# Tuning a nanobody against a T5 Orf172 domain protein

The target is a bacteriophage T5 Orf172 DNA-binding domain-containing protein from Enterobacterales.

Target sequence: MVRMTEGEIVMNGGWIYVFMTASDYGRYKVGFTKRNPILRLKQLRTGDPKIGFEVAFFIPDSLGIKLSALEAMLHEELGPSVEFWDEQKSEWFKGEPSDVWYELQSLLTTFGYEVTDFYQPYENKIVRFWEEEIISLFS

Starting nanobody, numbered sequentially along the chain: QVQLVESGGGLVQAGGSLRLSCAASGISFKFFVMAWYRQDPGKQRALVARINPFGVTEYDDSVKGRFTISRDNAKNTVHLQMNSLKPEDTAVYYCNALRTARGLDYWGQGTQVTVSS

A model of the two together, with the target as the first chain:
Amino acid sequence: MVRMTEGEIVMNGGWIYVFMTASDYGRYKVGFTKRNPILRLKQLRTGDPKIGFEVAFFIPDSLGIKLSALEAMLHEELGPSVEFWDEQKSEWFKGEPSDVWYELQSLLTTFGYEVTDFYQPYENKIVRFWEEEIISLFS
Amino acid sequence: QVQLVESGGGLVQAGGSLRLSCAASGISFKFFVMAWYRQDPGKQRALVARINPFGVTEYDDSVKGRFTISRDNAKNTVHLQMNSLKPEDTAVYYCNALRTARGLDYWGQGTQVTVSS
């Protein structure tokens, strides 16, 4: 069951999202959140107003996946990331955002998770959402 | 150098149990889907059981309820507990490690399991 609270949706799960930017078409960000991914997008736009939304995957809690561990694994598989001055890895990667969502979906299905485009809250399936669907869901 | 070393095979009576172990070295084990395959003479290897990095398992229908795959990411090991063994379970069993995003697909040398009636 989906419930709206103050611009957030409480779904029993979390999100892995892919953002891109018109400031540099050759890079994208992969991150996670337990909240509305549009809120994360808005936060990042204070530093780069051209950041856009490519895709997000809803990960039900029922799958027993720790989101931070999945994100770290995805970052390692996508590497190398764009590095900061102090050689710390960022969450930004060079490449085409559309190639990335394909790679993420392929990884998830290799792990044995079913990925679908239709959300049904009683199912143990990962759900791919495009930006328009996320905006509609949280509006 | 990557190595997958199987152990625990052997001869056992029908109805008995064996525990296969696979020790992995030279890989970042926690990123791999680990699996056990079996090979009958003249046939391609067939999936018996697999376990992803988060512990999600899949089994061939013929072994459900009898076999249990497990992994220990701290020890870089994967195990197959084989209970209620039948003569049909006789085969060479192979450990497999798969990391698709890196194009990495590694195999052990195999361990013989023989179940006598």

Nothing here was measured: every structure and every effect on binding comes from a prediction model.

## CDR2 and the target's Phe111 to Tyr113

The first candidate is N52G. The binder's Asn52 rests against the target's Phe111 and hydrogen-bonds to its backbone and to Tyr113. In the prediction, N52G leaves the binder holding the target more tightly, so it becomes the running best. Gly52 only grazes Phe111, and the binder's Val33 loses that residue, while its Val56 picks up the target's Gly112. The contacts don't readily explain the gain.

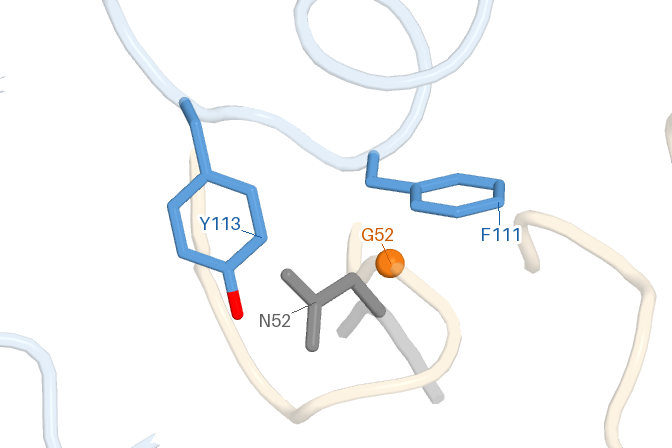
N52G near the target's Phe111 and Tyr113, with the old side chain gray, the new one orange and target residues blue. Only one of the repeated predictions is pictured each time, with dashes for its possible hydrogen bonds; a bond that most other predictions lack is treated as absent in the text.

Next is V56L, at a valine that lies against the target's Gly112 and Tyr113. Introduced into the running best, it produces a predicted loss in binding and is dropped. Leucine keeps both partners, and the binder's Val33 and Thr100 gain contacts with the target's Phe111 and Thr110, respectively, so the cause is unclear.

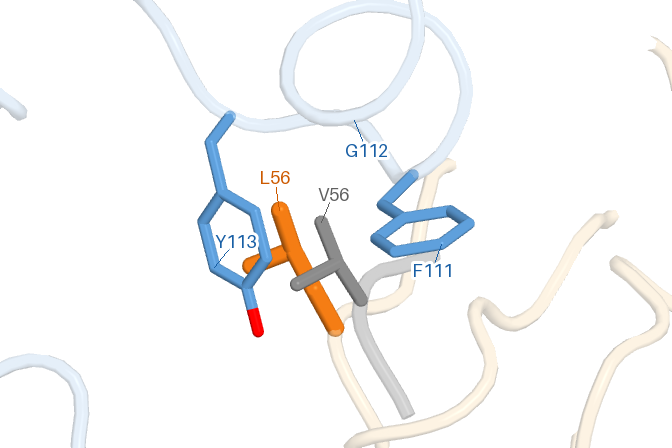
V56L beside the target's Phe111, Gly112 and Tyr113.

## CDR3 and the target's Glu77

A101I enlarges a binder alanine that touches the target's Glu77. Against the running best, the computed outcome is negative for binding. Ile101 meets the target's Leu107 instead, and although the binder's Val33 regains Phe111, its Arg102 stops lying against Glu77. In this setting, the new hydrophobic contact may not repay the looser hold on the glutamate.

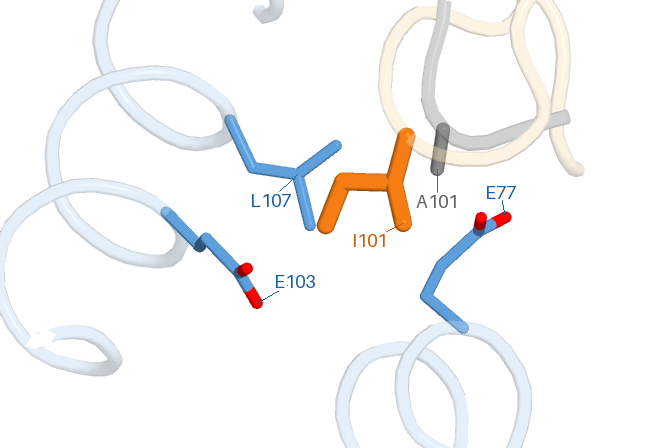
A101I with the target's Glu77, Glu103 and Leu107.

R99S removes a binder arginine that leans on the target's Glu77 and forms a salt bridge with it. Under R99S, predicted affinity goes down sharply. The model cannot place this binder reliably, so there are no new contacts to read. Serine cannot make the salt bridge, though that need not be the cause.

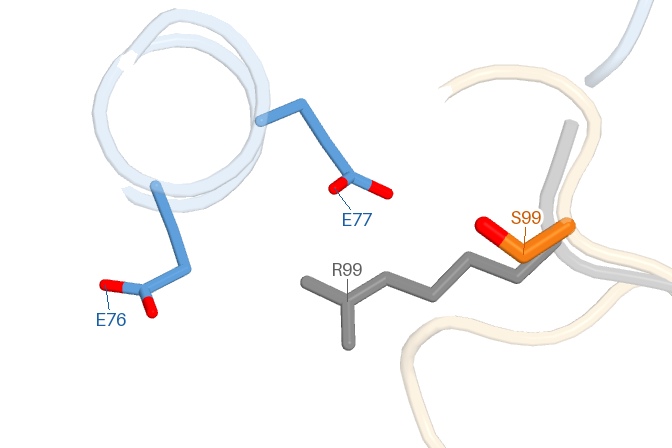
R99S laid onto the earlier design's pose, near the target's Glu76 and Glu77.

R99H puts an imidazole ring in place of the same arginine, the partner of the target's Glu77. It probably leaves the binder gripping far less tightly, according to the model. Again, no trustworthy complex emerges. Histidine is shorter and mostly uncharged, and may be a poor match for this CDR3 arrangement.

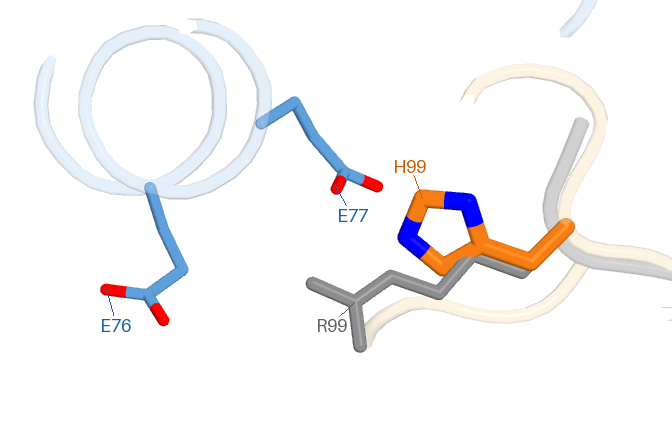
R99H overlaid on the earlier pose, with the target's Glu76 and Glu77.

## Side chains along CDR2 and CDR3

P53V changes a CDR2 proline that sits against the target's Met73 and Phe111. Introduced into the running best, still the N52G design, it produces a modelled loss in binding. Valine touches the same residues. Proline restricts the backbone, so its advantage may lie in holding the loop's shape.

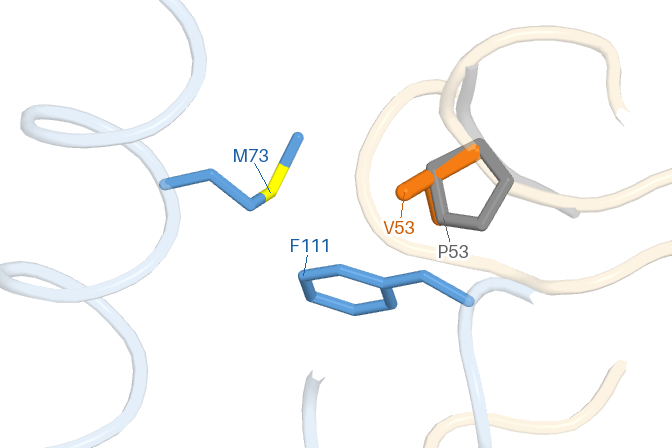
P53V next to the target's Met73 and Phe111.

V56Y brings an aromatic ring to the binder valine beside the target's Gly112 and Tyr113. The computed outcome is strongly negative for binding. The binder's placement becomes uncertain, perhaps because a large, rigid ring fits poorly against this target loop.

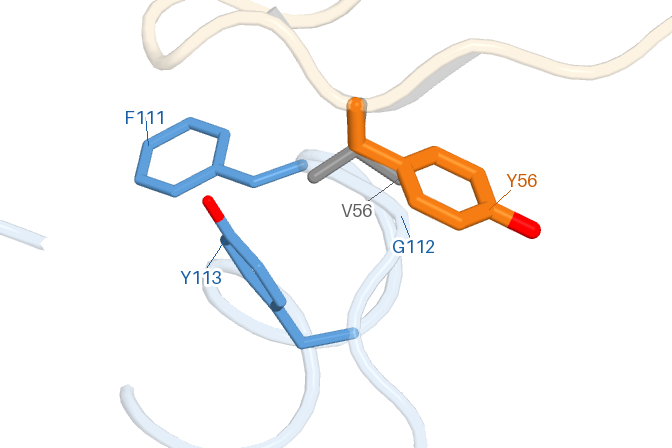
V56Y with the target's Phe111, Gly112 and Tyr113.

R99Y replaces the binder's Arg99, salt-bridged to the target's Glu77, with tyrosine. Under this mutation, expected affinity falls steeply. As with serine and histidine, the model finds no convincing arrangement. Small, medium and large replacements have all fared badly in this background, so bulk alone seems an unlikely explanation.

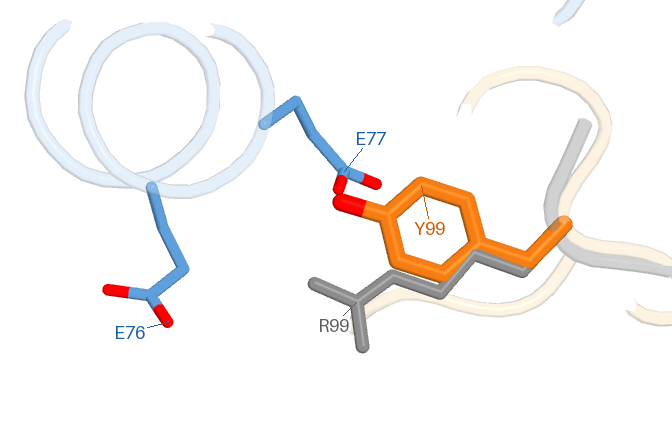
R99Y laid onto the earlier pose, beside the target's Glu76 and Glu77.

R102K alters another CDR3 arginine, which hydrogen-bonds to the backbone of the target's Glu76 and Glu77, and also lies against Glu77 and forms a salt bridge with it. The model suggests R102K leaves the binder holding about as tightly, and it is not adopted. Lysine retains only the Glu76 backbone bond. That salt bridge therefore looks dispensable, although the preserved positive charge may still suit the acidic surface.

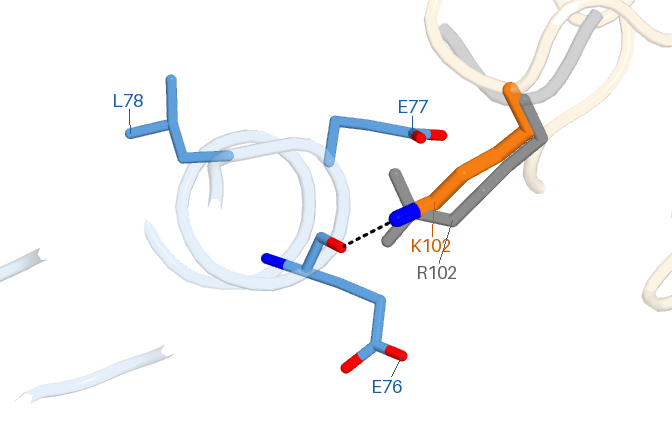
R102K near the target's Glu76, Glu77 and Leu78.

F54M swaps out a binder phenylalanine that touches the target's Ala69, Leu70, Met73, Phe111 and Tyr113. Introduced into the running best, it produces essentially no net change in predicted binding, so phenylalanine stays. Methionine keeps Ala69, Leu70 and Tyr113 but loses the others. A flexible hydrophobic chain apparently serves this greasy patch about as well as a ring.

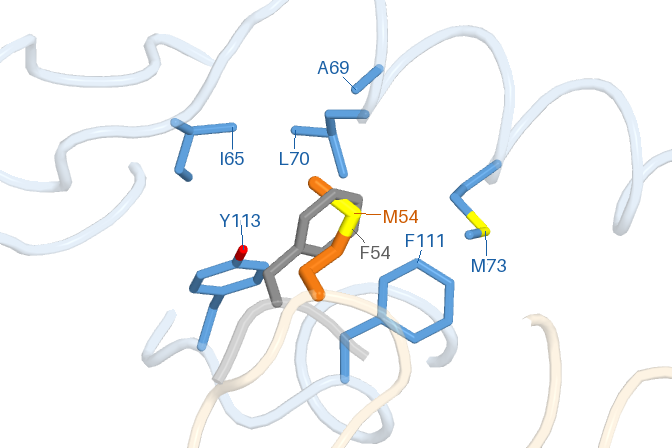
F54M among the target's Ile65, Ala69, Leu70, Met73, Phe111 and Tyr113.

## Across the binding loops

G52N/V56L/A101I restores the original asparagine and adds two mutations already tried singly. Beforehand, the binder's Gly52 grazes the target's Phe111, Val56 touches Gly112 and Tyr113, and Ala101 touches Glu77. The computed outcome is positive for binding, and this candidate becomes the running best.

Asn52 recovers its packing against Phe111 and its hydrogen bonds, Leu56 keeps valine's partners, and Ile101 now spans Glu77 and Leu107. The binder's Phe31, Val33 and Thr100 gain the target's Glu77, Phe111 and Leu107, respectively, while Arg102 loses its bond to the Glu77 backbone. Each mutation alone had pointed the other way, which suggests they depend on one another, and none can take the credit.

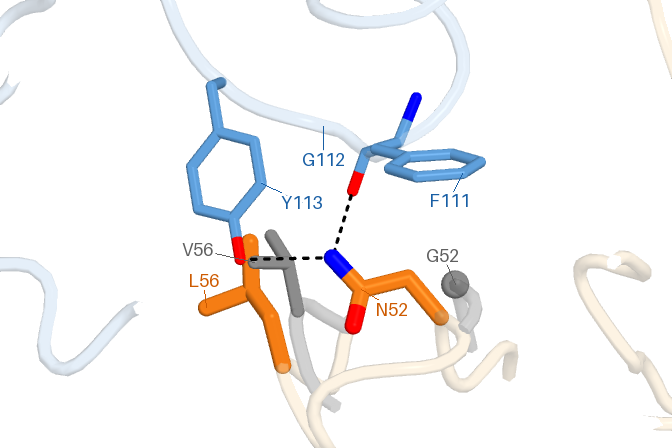
V56L and G52N beside the target's Phe111, Gly112 and Tyr113.

N52M/F54W/R102T touches both loops. The binder's Asn52 bonds to the target's Tyr113 and Phe111 backbone, Phe54 contacts Ile65, Ala69, Leu70, Met73 and Phe111, and Arg102 bonds to the Glu76 backbone and pairs with Glu77. Under these mutations, predicted affinity drops a long way, and no dependable pose remains. Lost hydrogen bonds, tryptophan's bulk and lost charge could each contribute, but cannot be separated.

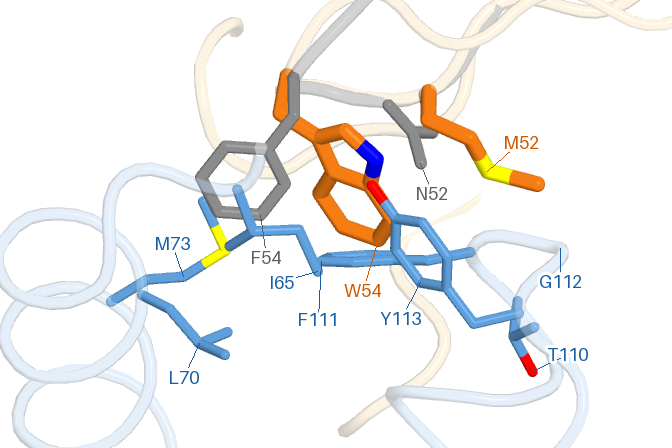
F54W and N52M laid onto the earlier pose, with target residues including Ile65, Leu70, Met73, Phe111 and Tyr113.

R99G strips the side chain from the binder's Arg99, which still lies against the target's Glu77 in a salt bridge. In the prediction, R99G leaves the binder holding more tightly, and it becomes the running best.

Gly99 merely brushes the target's Thr110. The binder's Thr100 gives up Thr110 and hydrogen-bonds to Glu77, Phe31 loses Glu77, and Arg102 trades its Glu77 salt bridge for one with Glu103. Glycine may allow CDR3 a backbone shape that serine, histidine and tyrosine cannot readily adopt. Those were tried in a different background, however, so the surrounding mutations may matter too. Either way, a salt bridge from position 99 appears unnecessary here.

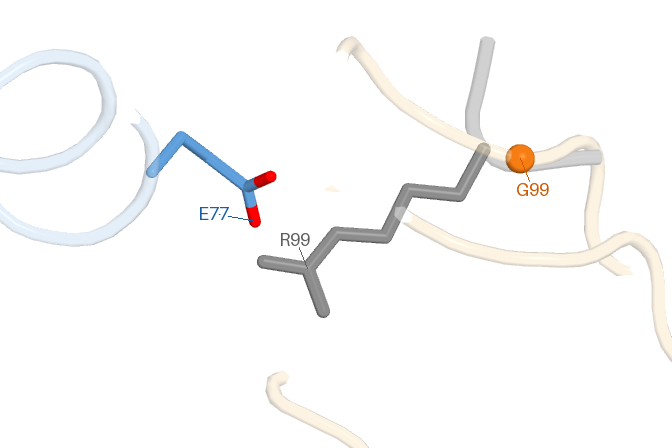
R99G near the target's Glu77.

P53I/L56F/R102Q replaces the binder's Pro53, against the target's Met73 and Phe111, its Leu56, against Gly112 and Tyr113, and its Arg102, paired with Glu103. Introduced into the running best, the trio produces a large predicted loss in binding. The model no longer settles on a credible complex. The result echoes P53V and V56Y, but a charge is also removed, so blame cannot be assigned.

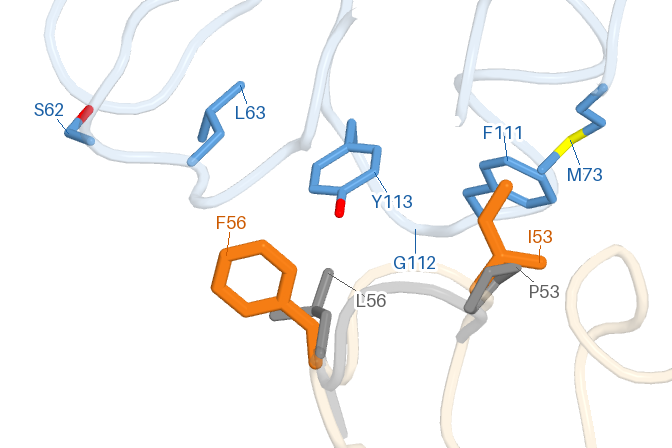
L56F and P53I laid onto the earlier pose, with target residues including Met73, Phe111, Gly112 and Tyr113.

F32P changes a CDR1 phenylalanine that has no consistent contact with the target. The computed outcome is negative for binding, and the mutation is dropped. Proline makes no lasting contact either, so the effect is presumably indirect, perhaps a distortion of the loop carrying the binder's Phe31 and Val33.

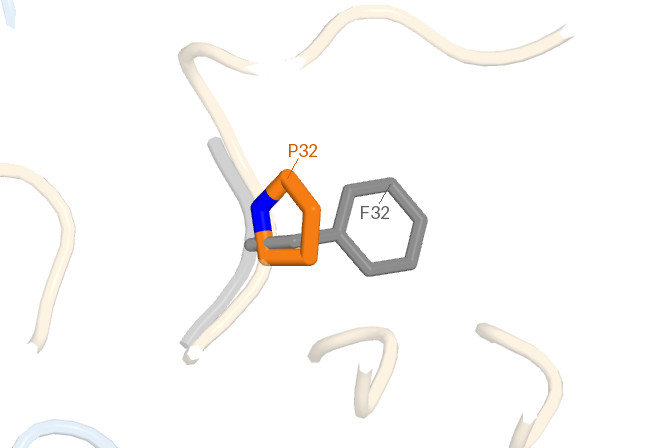
F32P, with no target residue close enough to be drawn.

## What this target wants

The best design overall is V56L/R99G/A101I, with Asn52 back as it began. Its predicted binding is far better than the starting nanobody's, although the modelled interface is only moderately confident.

Final sequence: QVQLVESGGGLVQAGGSLRLSCAASGISFKFFVMAWYRQDPGKQRALVARINPFGLTEYDDSVKGRFTISRDNAKNTVHLQMNSLKPEDTAVYYCNALGTIRGLDYWGQGTQVTVSS

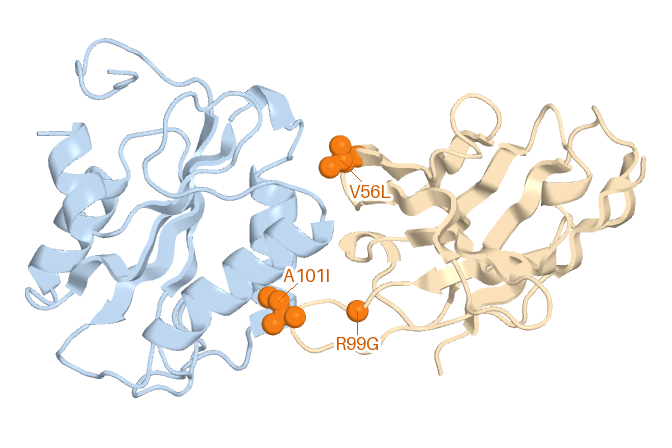
The whole final complex, with the target pale blue, the binder pale orange and side chains that differ from the start as orange spheres.

The predictions favor hydrophobic cover for the target's Ile65, Leu70, Met73, Phe111 and Tyr113, supplied by the binder's Phe31, Val33, Pro53, Phe54 and Leu56. They prefer proline at 53, a medium aliphatic chain at 56, and phenylalanine at 54, where methionine did about as well in an earlier background. Asn52 adds hydrogen bonds to Tyr113 and the Phe111 backbone, and is favored in company with Leu56 and Ile101.

Along the target's acidic surface, the favored CDR3 has glycine at 99, Thr100 bonding to Glu77, Ile101 lying against Glu77 and Glu103, and a positive residue at 102, here arginine paired with Glu103. Outside CDR3, the binder's Ser28 bonds to the target's Glu76 and its Arg50 to the Thr110 backbone, though neither position was varied.

The predictions argue against aromatic rings at 56, replacing Pro53, proline at 32, and serine, histidine or tyrosine at 99. They also favor judging positions 52, 56 and 101 together, since mutations that lose singly can gain in combination.